Editing a nanobody against a Trebonia cupin protein

The target is a cupin domain-containing protein from Trebonia sp., possibly a single domain of it: MSGRAVLCDGEGIQSGLSRFTEVTGPVQWTLPGRETFLVLEGAARIEIDDGQVLELTAGDIASLPAGARTTWYLTTPFKEFWVIASAA

The starting nanobody, numbered sequentially along its chain, is: QVQLQESGGGLVQAGGSLRLTCALSERTISSFVMGWFRQPPGKEREFVASLFRSGSITHYTDSVKGRFTISRDNAENTLYLQMNSLKTEDTAVYYCAATDSKGGDSAQLYDYWGQGTQVTVSS

The two are predicted to dock like this:
């Protein structure tokens, strides 16, 4: 993984850019807070533990609730801008 | 280059406690999402706990909730894992991990890894 910089970190909010180039197989991601993100490059299929499936490509924005257990199938290179907000 | 070094592992009887320490070099610990992972004998590496950059957001795997506590000391640039009420199934090599991305409960989300410290819990 070739992660990237945090742009904001404070007051229960974190944001940043992430880029993934060498991901093999699905990535498990349990959300520590609500994550809102924009896909900048590549694609993701996201399976959520409530049965929903998201199919996202560059330009798409999605928001996932705190506590969701997700599985991400990435088409790399994958780049996203993300914001994670947690309850105080 | 960020380097991570775990210490504090050892042999302990079930019901006992250990505190693992992970020292970071080169960069400030508060700029990372930090995680602990473990690899039990003959099993795949599994998520234990994570600590987000604020230091106040934590996540634990279900089997350690209430028994393990992840924390850090910014002045010492050090991550901790306090392990209480240890069980034989906690026997594993424990790894400290860090990322300047969003981190979480998947090993693929972490960029920097320590070499591991052995924890052995005897009955």

All structures and binding outcomes here are computed predictions, and none has been measured.

The first variant carries D105I, S106N and Q108N in CDR3, and it underperforms the starting design in silico. The edits exchange an acid for a hydrophobic branch, enlarge a serine and shorten a glutamine. Neither design settles into a reliable position on the target, so contacts cannot explain the difference. The starting design remains the reference, the best design so far, on which each new variant is built.

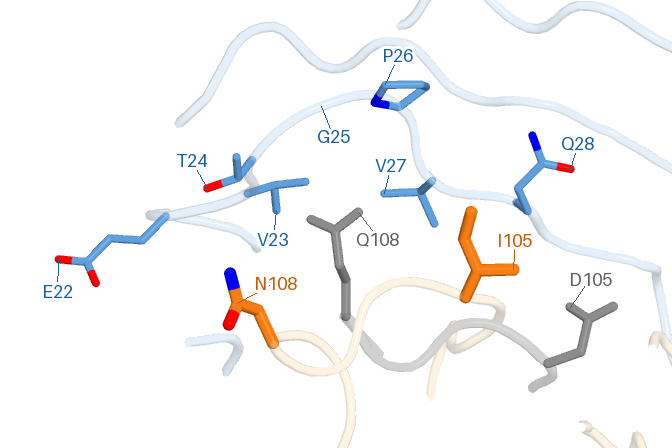
Q108N and D105I near target residues E22 to Q28, with old side chains in gray, new ones in orange and the target's residues in blue. In every panel, a dashed line is a polar contact in that particular model; the description keeps to bonds found in a majority of the models.

With S101F and G103N, also in CDR3, predicted affinity is lower. A small hydroxyl gives way to an aromatic ring, and a flexible glycine gains a side chain. The binding mode stays uncertain, leaving the cause open, and both edits are dropped.

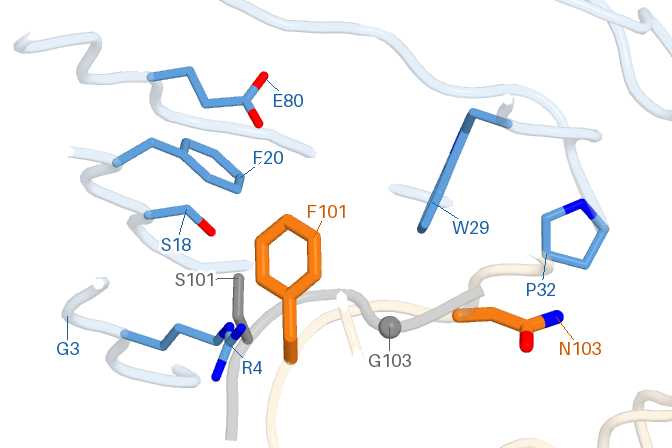
S101F and G103N, with target residues including S18, F20 and W29.

The CDR3 edits K102E, G103I and Q108S make the nanobody less likely to bind, by the model. They reverse a charge, add bulk at the glycine and trim a polar side chain. Again there is no dependable complex to interpret, and the reference stays.

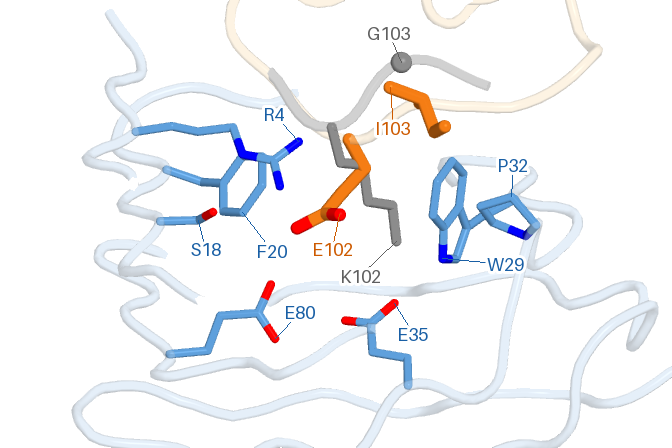
K102E and G103I near target W29, E35 and E80, with the old binder laid onto the new pose.

Next come S56V in CDR2 and S106D in CDR3, and the predicted effect is positive. A defined interface now appears. D106 lies against target V27 and Q28 and forms a hydrogen bond to the backbone of Q28, while V56 makes no consistent contact. A short carboxylate is a good acceptor for a backbone NH, so D106 may help locate the loop along this strand, although the two edits are not tested apart. Both are carried forward into the new reference.

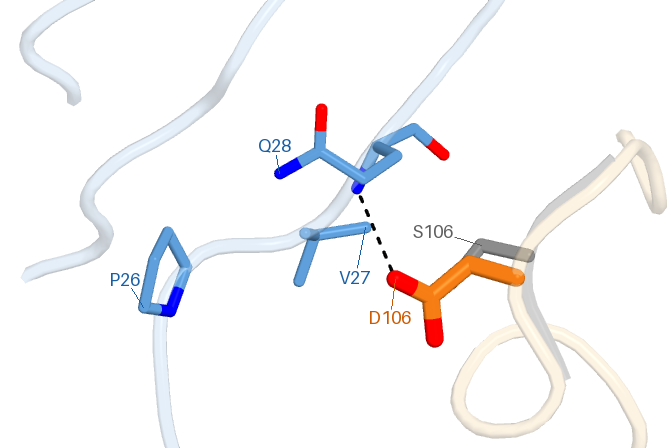
S106D beside target P26, V27 and Q28.

A variant with S101R, D105E and Q108R in CDR3 underperforms this reference in silico. S101 had a hydrogen bond to target S18, whereas R101 only packs against target S2, S18 and F20. E105 keeps the aspartate's bonds to target T30, and R108 keeps the glutamine's bonds to the backbone of target T24 and P26.

Elsewhere, binder F52 and R53 gain contacts with target Q14, but binder R27 comes near the like charge of target R4. Binder H59 leaves target P32, K102 leaves target I84, and D106 loses its backbone bond. The longer side chains may shift the whole fit, and they are not kept.

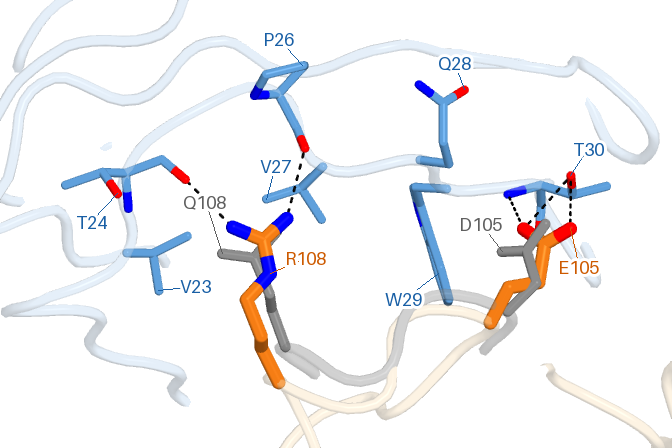
Q108R and D105E along target V23, T24 and P26 to T30.

For S101D, K102G and D111S, all in CDR3, predicted affinity is much lower. The model can no longer place the nanobody with confidence. In the reference, K102 rests against target W29, W82 and I84 and forms salt bridges with target E35 and E80. Lysine suits such a site because its hydrocarbon stem can cover nonpolar surface while its charged tip reaches the acids. Glycine can do neither. That is a plausible cause, but the bonds from S101 to target S18 and from D111 to target S2 are also at stake. The reference is unchanged.

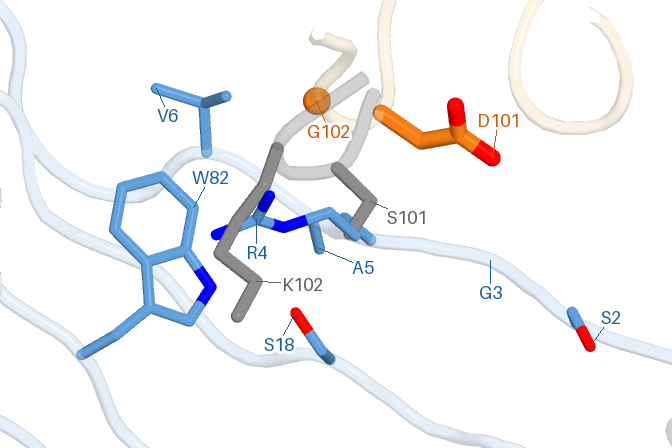
K102G and S101D, with target S2 to V6, S18 and W82.

Combining F52W in CDR2 with T99S and L109G in CDR3 gives a variant that outperforms the reference in silico. F52 packed against target W29 and P32, and the larger W52 instead spans target Q14, P32 and I84. Position 99 has no regular contact before or after. G109 gives up the leucine's packing on target F20 and V27, and binder H59 loses target P32.

Meanwhile, the unedited S101 gains hydrogen bonds to target W82 and the backbone of target L17. One reading is that the smaller CDR3 residues let the loop seat differently, though the tryptophan could equally contribute. All three edits enter the reference.

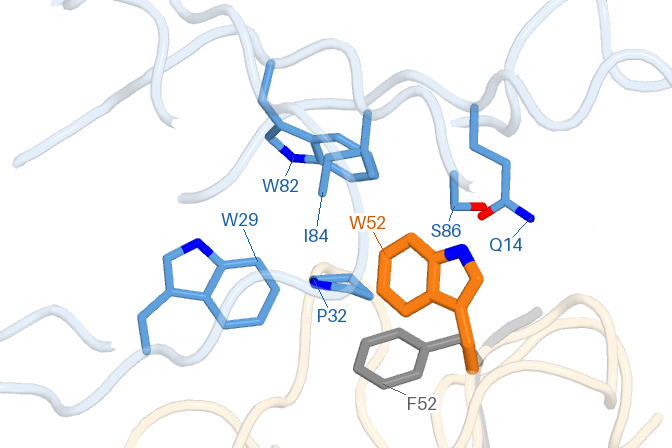
F52W among target Q14, W29, P32, W82 and I84.

R27L in CDR1, R53E in CDR2 and S101A in CDR3 together have a strongly negative predicted effect. The binding mode becomes uncertain. Alanine lacks the hydroxyl with which S101 can bond to target L17, S18 and W82. R53 only grazed target R4, Q14 and W82, and R27 had no lasting contact. The missing hydroxyl is therefore the most visible loss, though removing two positive charges may also matter. None of the edits is retained.

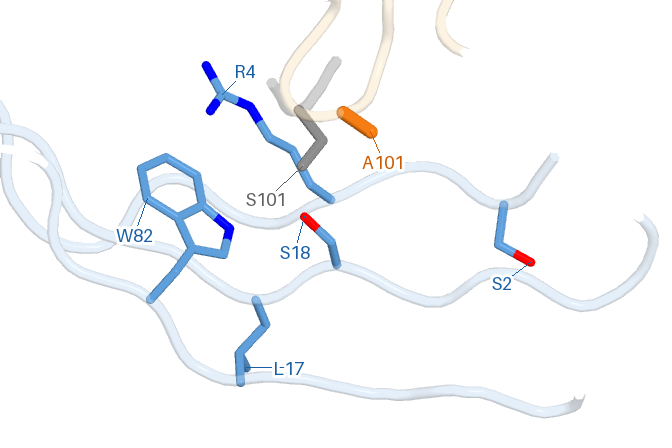
S101A near target L17, S18 and W82.

With S30D in CDR1, S54R in CDR2 and D106E in CDR3, the nanobody is far less likely to bind, by the model. No reliable complex emerges. S30 had no stable contact and S54 merely brushed target Q14, but D106 was bonded to the backbone of target Q28. Glutamate keeps the charge while adding a carbon, which may spoil that geometry. The two other new charges could also be responsible, and the reference stands.

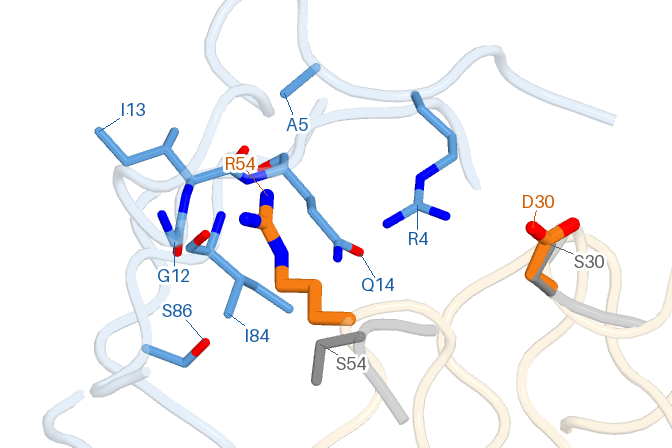
S54R and S30D near target R4, Q14 and I84, with the variant laid onto the earlier design's pose.

The pair I57T in CDR2 and S101N in CDR3 lowers predicted affinity sharply. I57 packed against target P32, while T57 makes only glancing contact with target G12 and S86. N101 still bonds to target S18 but loses the serine's bonds to target L17 and W82. Being polar may not be enough here, since an amide is larger than a hydroxyl and points its bonding groups differently. With both positions losing contacts, the cause is not isolated, and the pair is set aside.

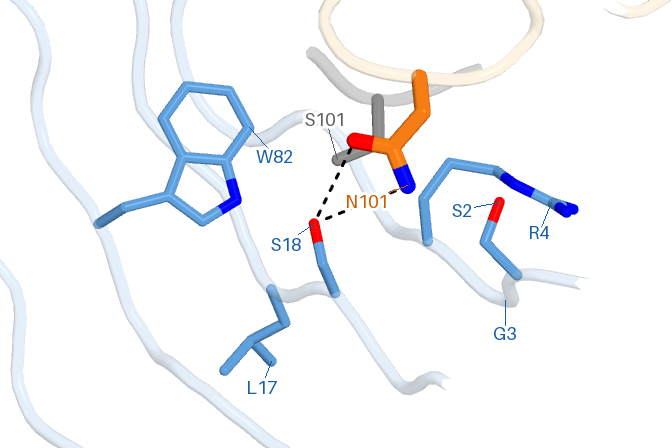
S101N with target L17, S18 and W82 among the residues drawn.

R53S in CDR2, with D100L and S101F in CDR3, underperforms in silico. The nanobody adopts a different pose. F101 trades the serine's hydrogen bonds for packing against target F20, V27, W29, W72 and L74. L100 skims target F20, E22 and V23, where the aspartate had no regular contact, and S53 lightly meets target G3 and R4. The ring finds hydrophobic partners, but this arrangement apparently does not make up for the one it displaces. The reference is kept.

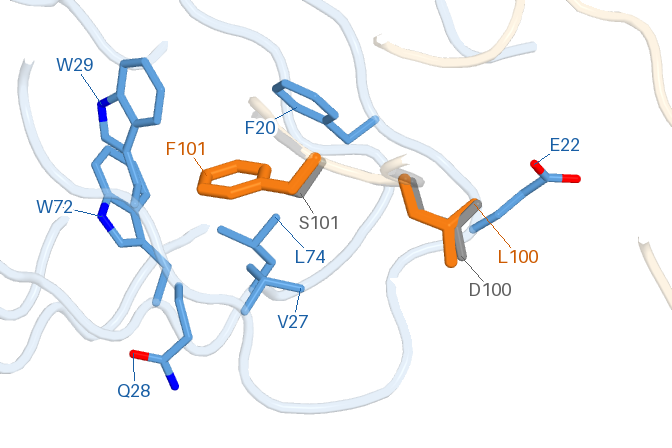
S101F and D100L near target F20, V27, W29, W72 and L74, with the old binder laid onto the new pose.

The predicted effect of R53K in CDR2 and G103E in CDR3 is strongly negative. The model loses its defined complex. Both original residues made only light contact, R53 around target Q14 and G103 with target W29, so lost contacts explain little. Lysine preserves the charge, while glutamate at 103 adds bulk and an acid next to K102, whose partners are themselves acidic. Crowding or repulsion is possible, and neither edit is carried on.

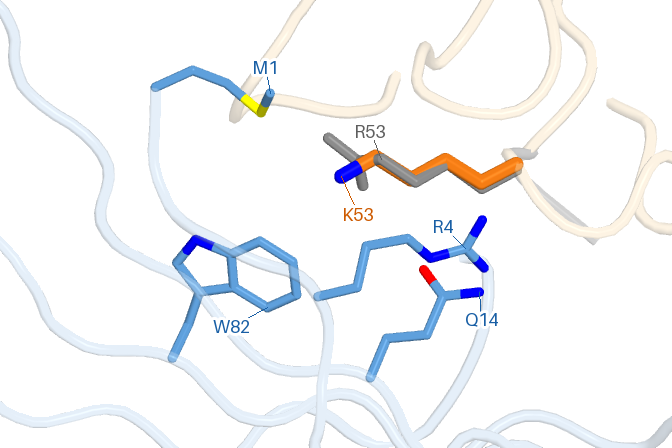
R53K near target M1, R4, Q14 and W82, with the variant laid onto the earlier design's pose.

A variant with R27K in CDR1 and W52R and S54N in CDR2 is much less likely to bind, by the model. Its placement is unreliable. Of the three original residues, only W52 had substantial contact, with target Q14, P32 and I84. A flexible, charged arginine is probably a poor substitute for a flat ring on this largely nonpolar patch. The reference holds.

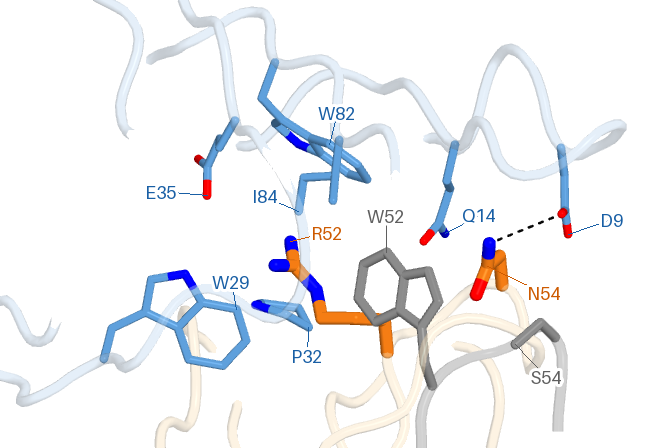
W52R and S54N, with target residues including Q14, P32 and I84.

W52H and R53D in CDR2, together with G104I in CDR3, fall far below the reference in silico. Here too the pose is unresolved. Histidine offers target P32 and I84 a smaller, more polar ring, aspartate reverses the charge at 53, and isoleucine adds bulk where G104 just reached target W29. Any of these could disturb the fit, and all are discarded.

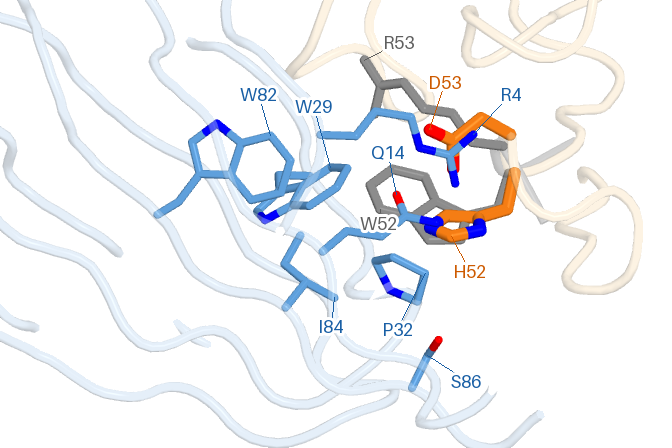
W52H and R53D near target R4, Q14, P32 and I84, with the variant laid onto the earlier design's pose.

Predicted affinity is also far lower with G103K and D106E in CDR3. The model finds no settled complex to replace the one with G103 beside target W29 and D106 against target V27 and Q28. Both acidic and basic residues at 103 have now accompanied large losses, which hints at a need for glycine's small size or flexibility. However, D106E also features in a second large loss, so either edit may be the cause. The reference does not change.

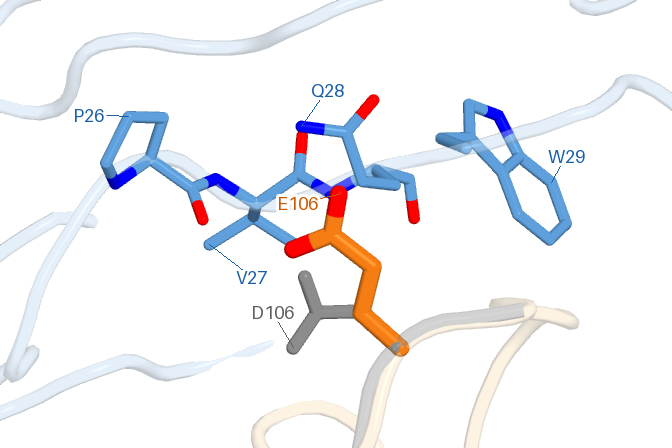
D106E beside target P26 to W29, with the variant laid onto the earlier design's pose.

F32Y in CDR1 and S101N in CDR3 have a large negative predicted effect. The complex is again poorly defined. Binder F32 had no consistent target contact, whereas S101 bonded to target L17, S18 and W82. That contrast, and the earlier result with S101N, casts more suspicion on the asparagine. The variant is not adopted.

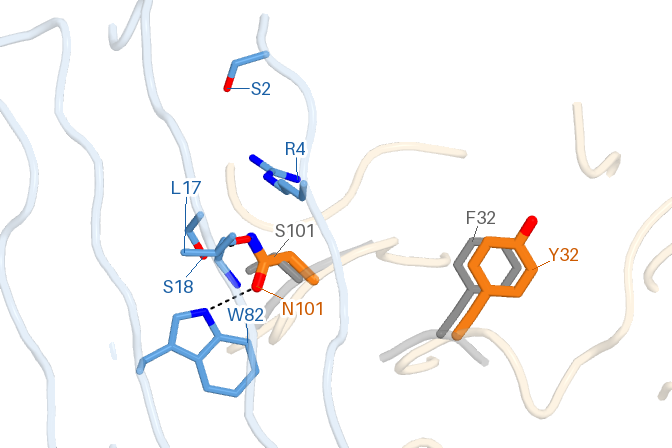
S101N and F32Y, with target S2, R4, L17, S18 and W82.

With F32Y in CDR1 and W52Y and I57T in CDR2, predicted affinity is much higher. Y32, like the phenylalanine, makes no steady contact. Y52 keeps the packing on target P32 but gives up the tryptophan's packing on target Q14 and I84, and T57 packs on target P32 as isoleucine did. Aromatic rings stack well against proline, which may explain why tyrosine suffices.

In this complex, binder R53 packs on target V6 and Q14 and hydrogen bonds to Q14, so the smaller ring may leave it room. The edited residues' own contacts do not explain so large a gain, and no single edit can take the credit. F32Y and I57T each fared badly alongside S101N, which further suggests that the asparagine was the problem. All three edits are kept.

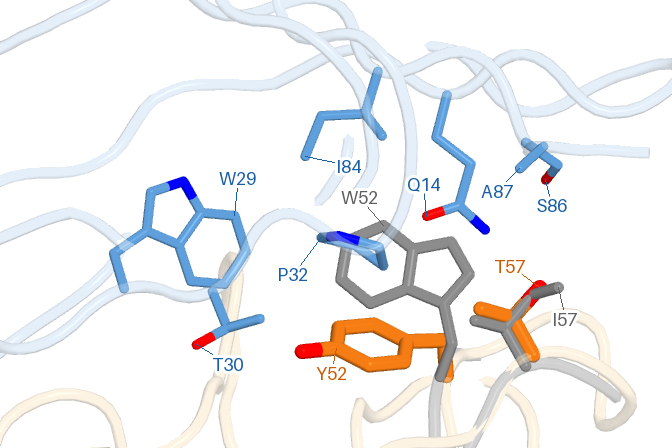
W52Y and I57T near target Q14, W29, T30, P32 and I84.

This variant is the best design overall, with a confidently modelled interface and much higher predicted affinity than the start. It carries F32Y, F52Y, S56V, I57T, T99S, S106D and L109G, and its sequence is: QVQLQESGGGLVQAGGSLRLTCALSERTISSYVMGWFRQPPGKEREFVASLYRSGVTTHYTDSVKGRFTISRDNAENTLYLQMNSLKTEDTAVYYCAASDSKGGDDAQGYDYWGQGTQVTVSS

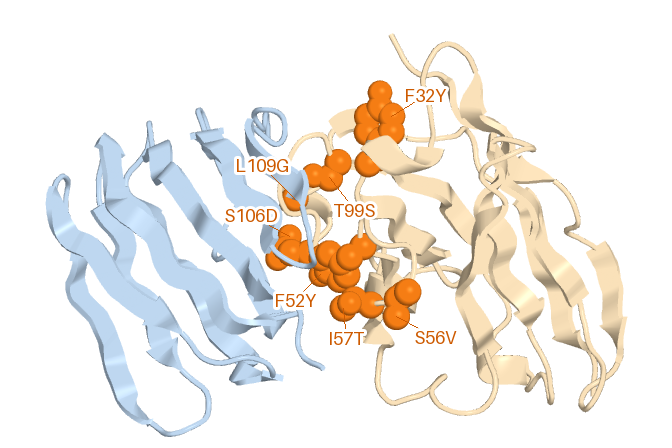
The whole final complex, with the target in pale blue, the binder in pale orange and side chains that differ from the start as orange spheres.

For this target, the predictions favor a CDR3 with closely fitted polar side chains. Position 101 suits a small hydroxyl that bonds to target L17, S18 and W82. Position 102 suits a lysine that lies against target W29, W82 and I84 and pairs with target E35 and E80. D105, D106 and Q108 bond to the target backbone at T30, Q28 and T24 to P26, respectively.

In CDR2, the predictions favor an aromatic ring at 52, tyrosine in the best design, sharing target P32 with T57. Arginine at 53 engages target Q14, and H59 rests on target T30. The framework adds a salt bridge from D62 to target R69.

The changes to avoid are replacing S101, K102 or R53, adding side chains at G103 or G104, lengthening D106, and putting arginine or histidine at 52. Each appeared only in variants predicted to bind less well, though always alongside other edits, so these cautions remain inferences.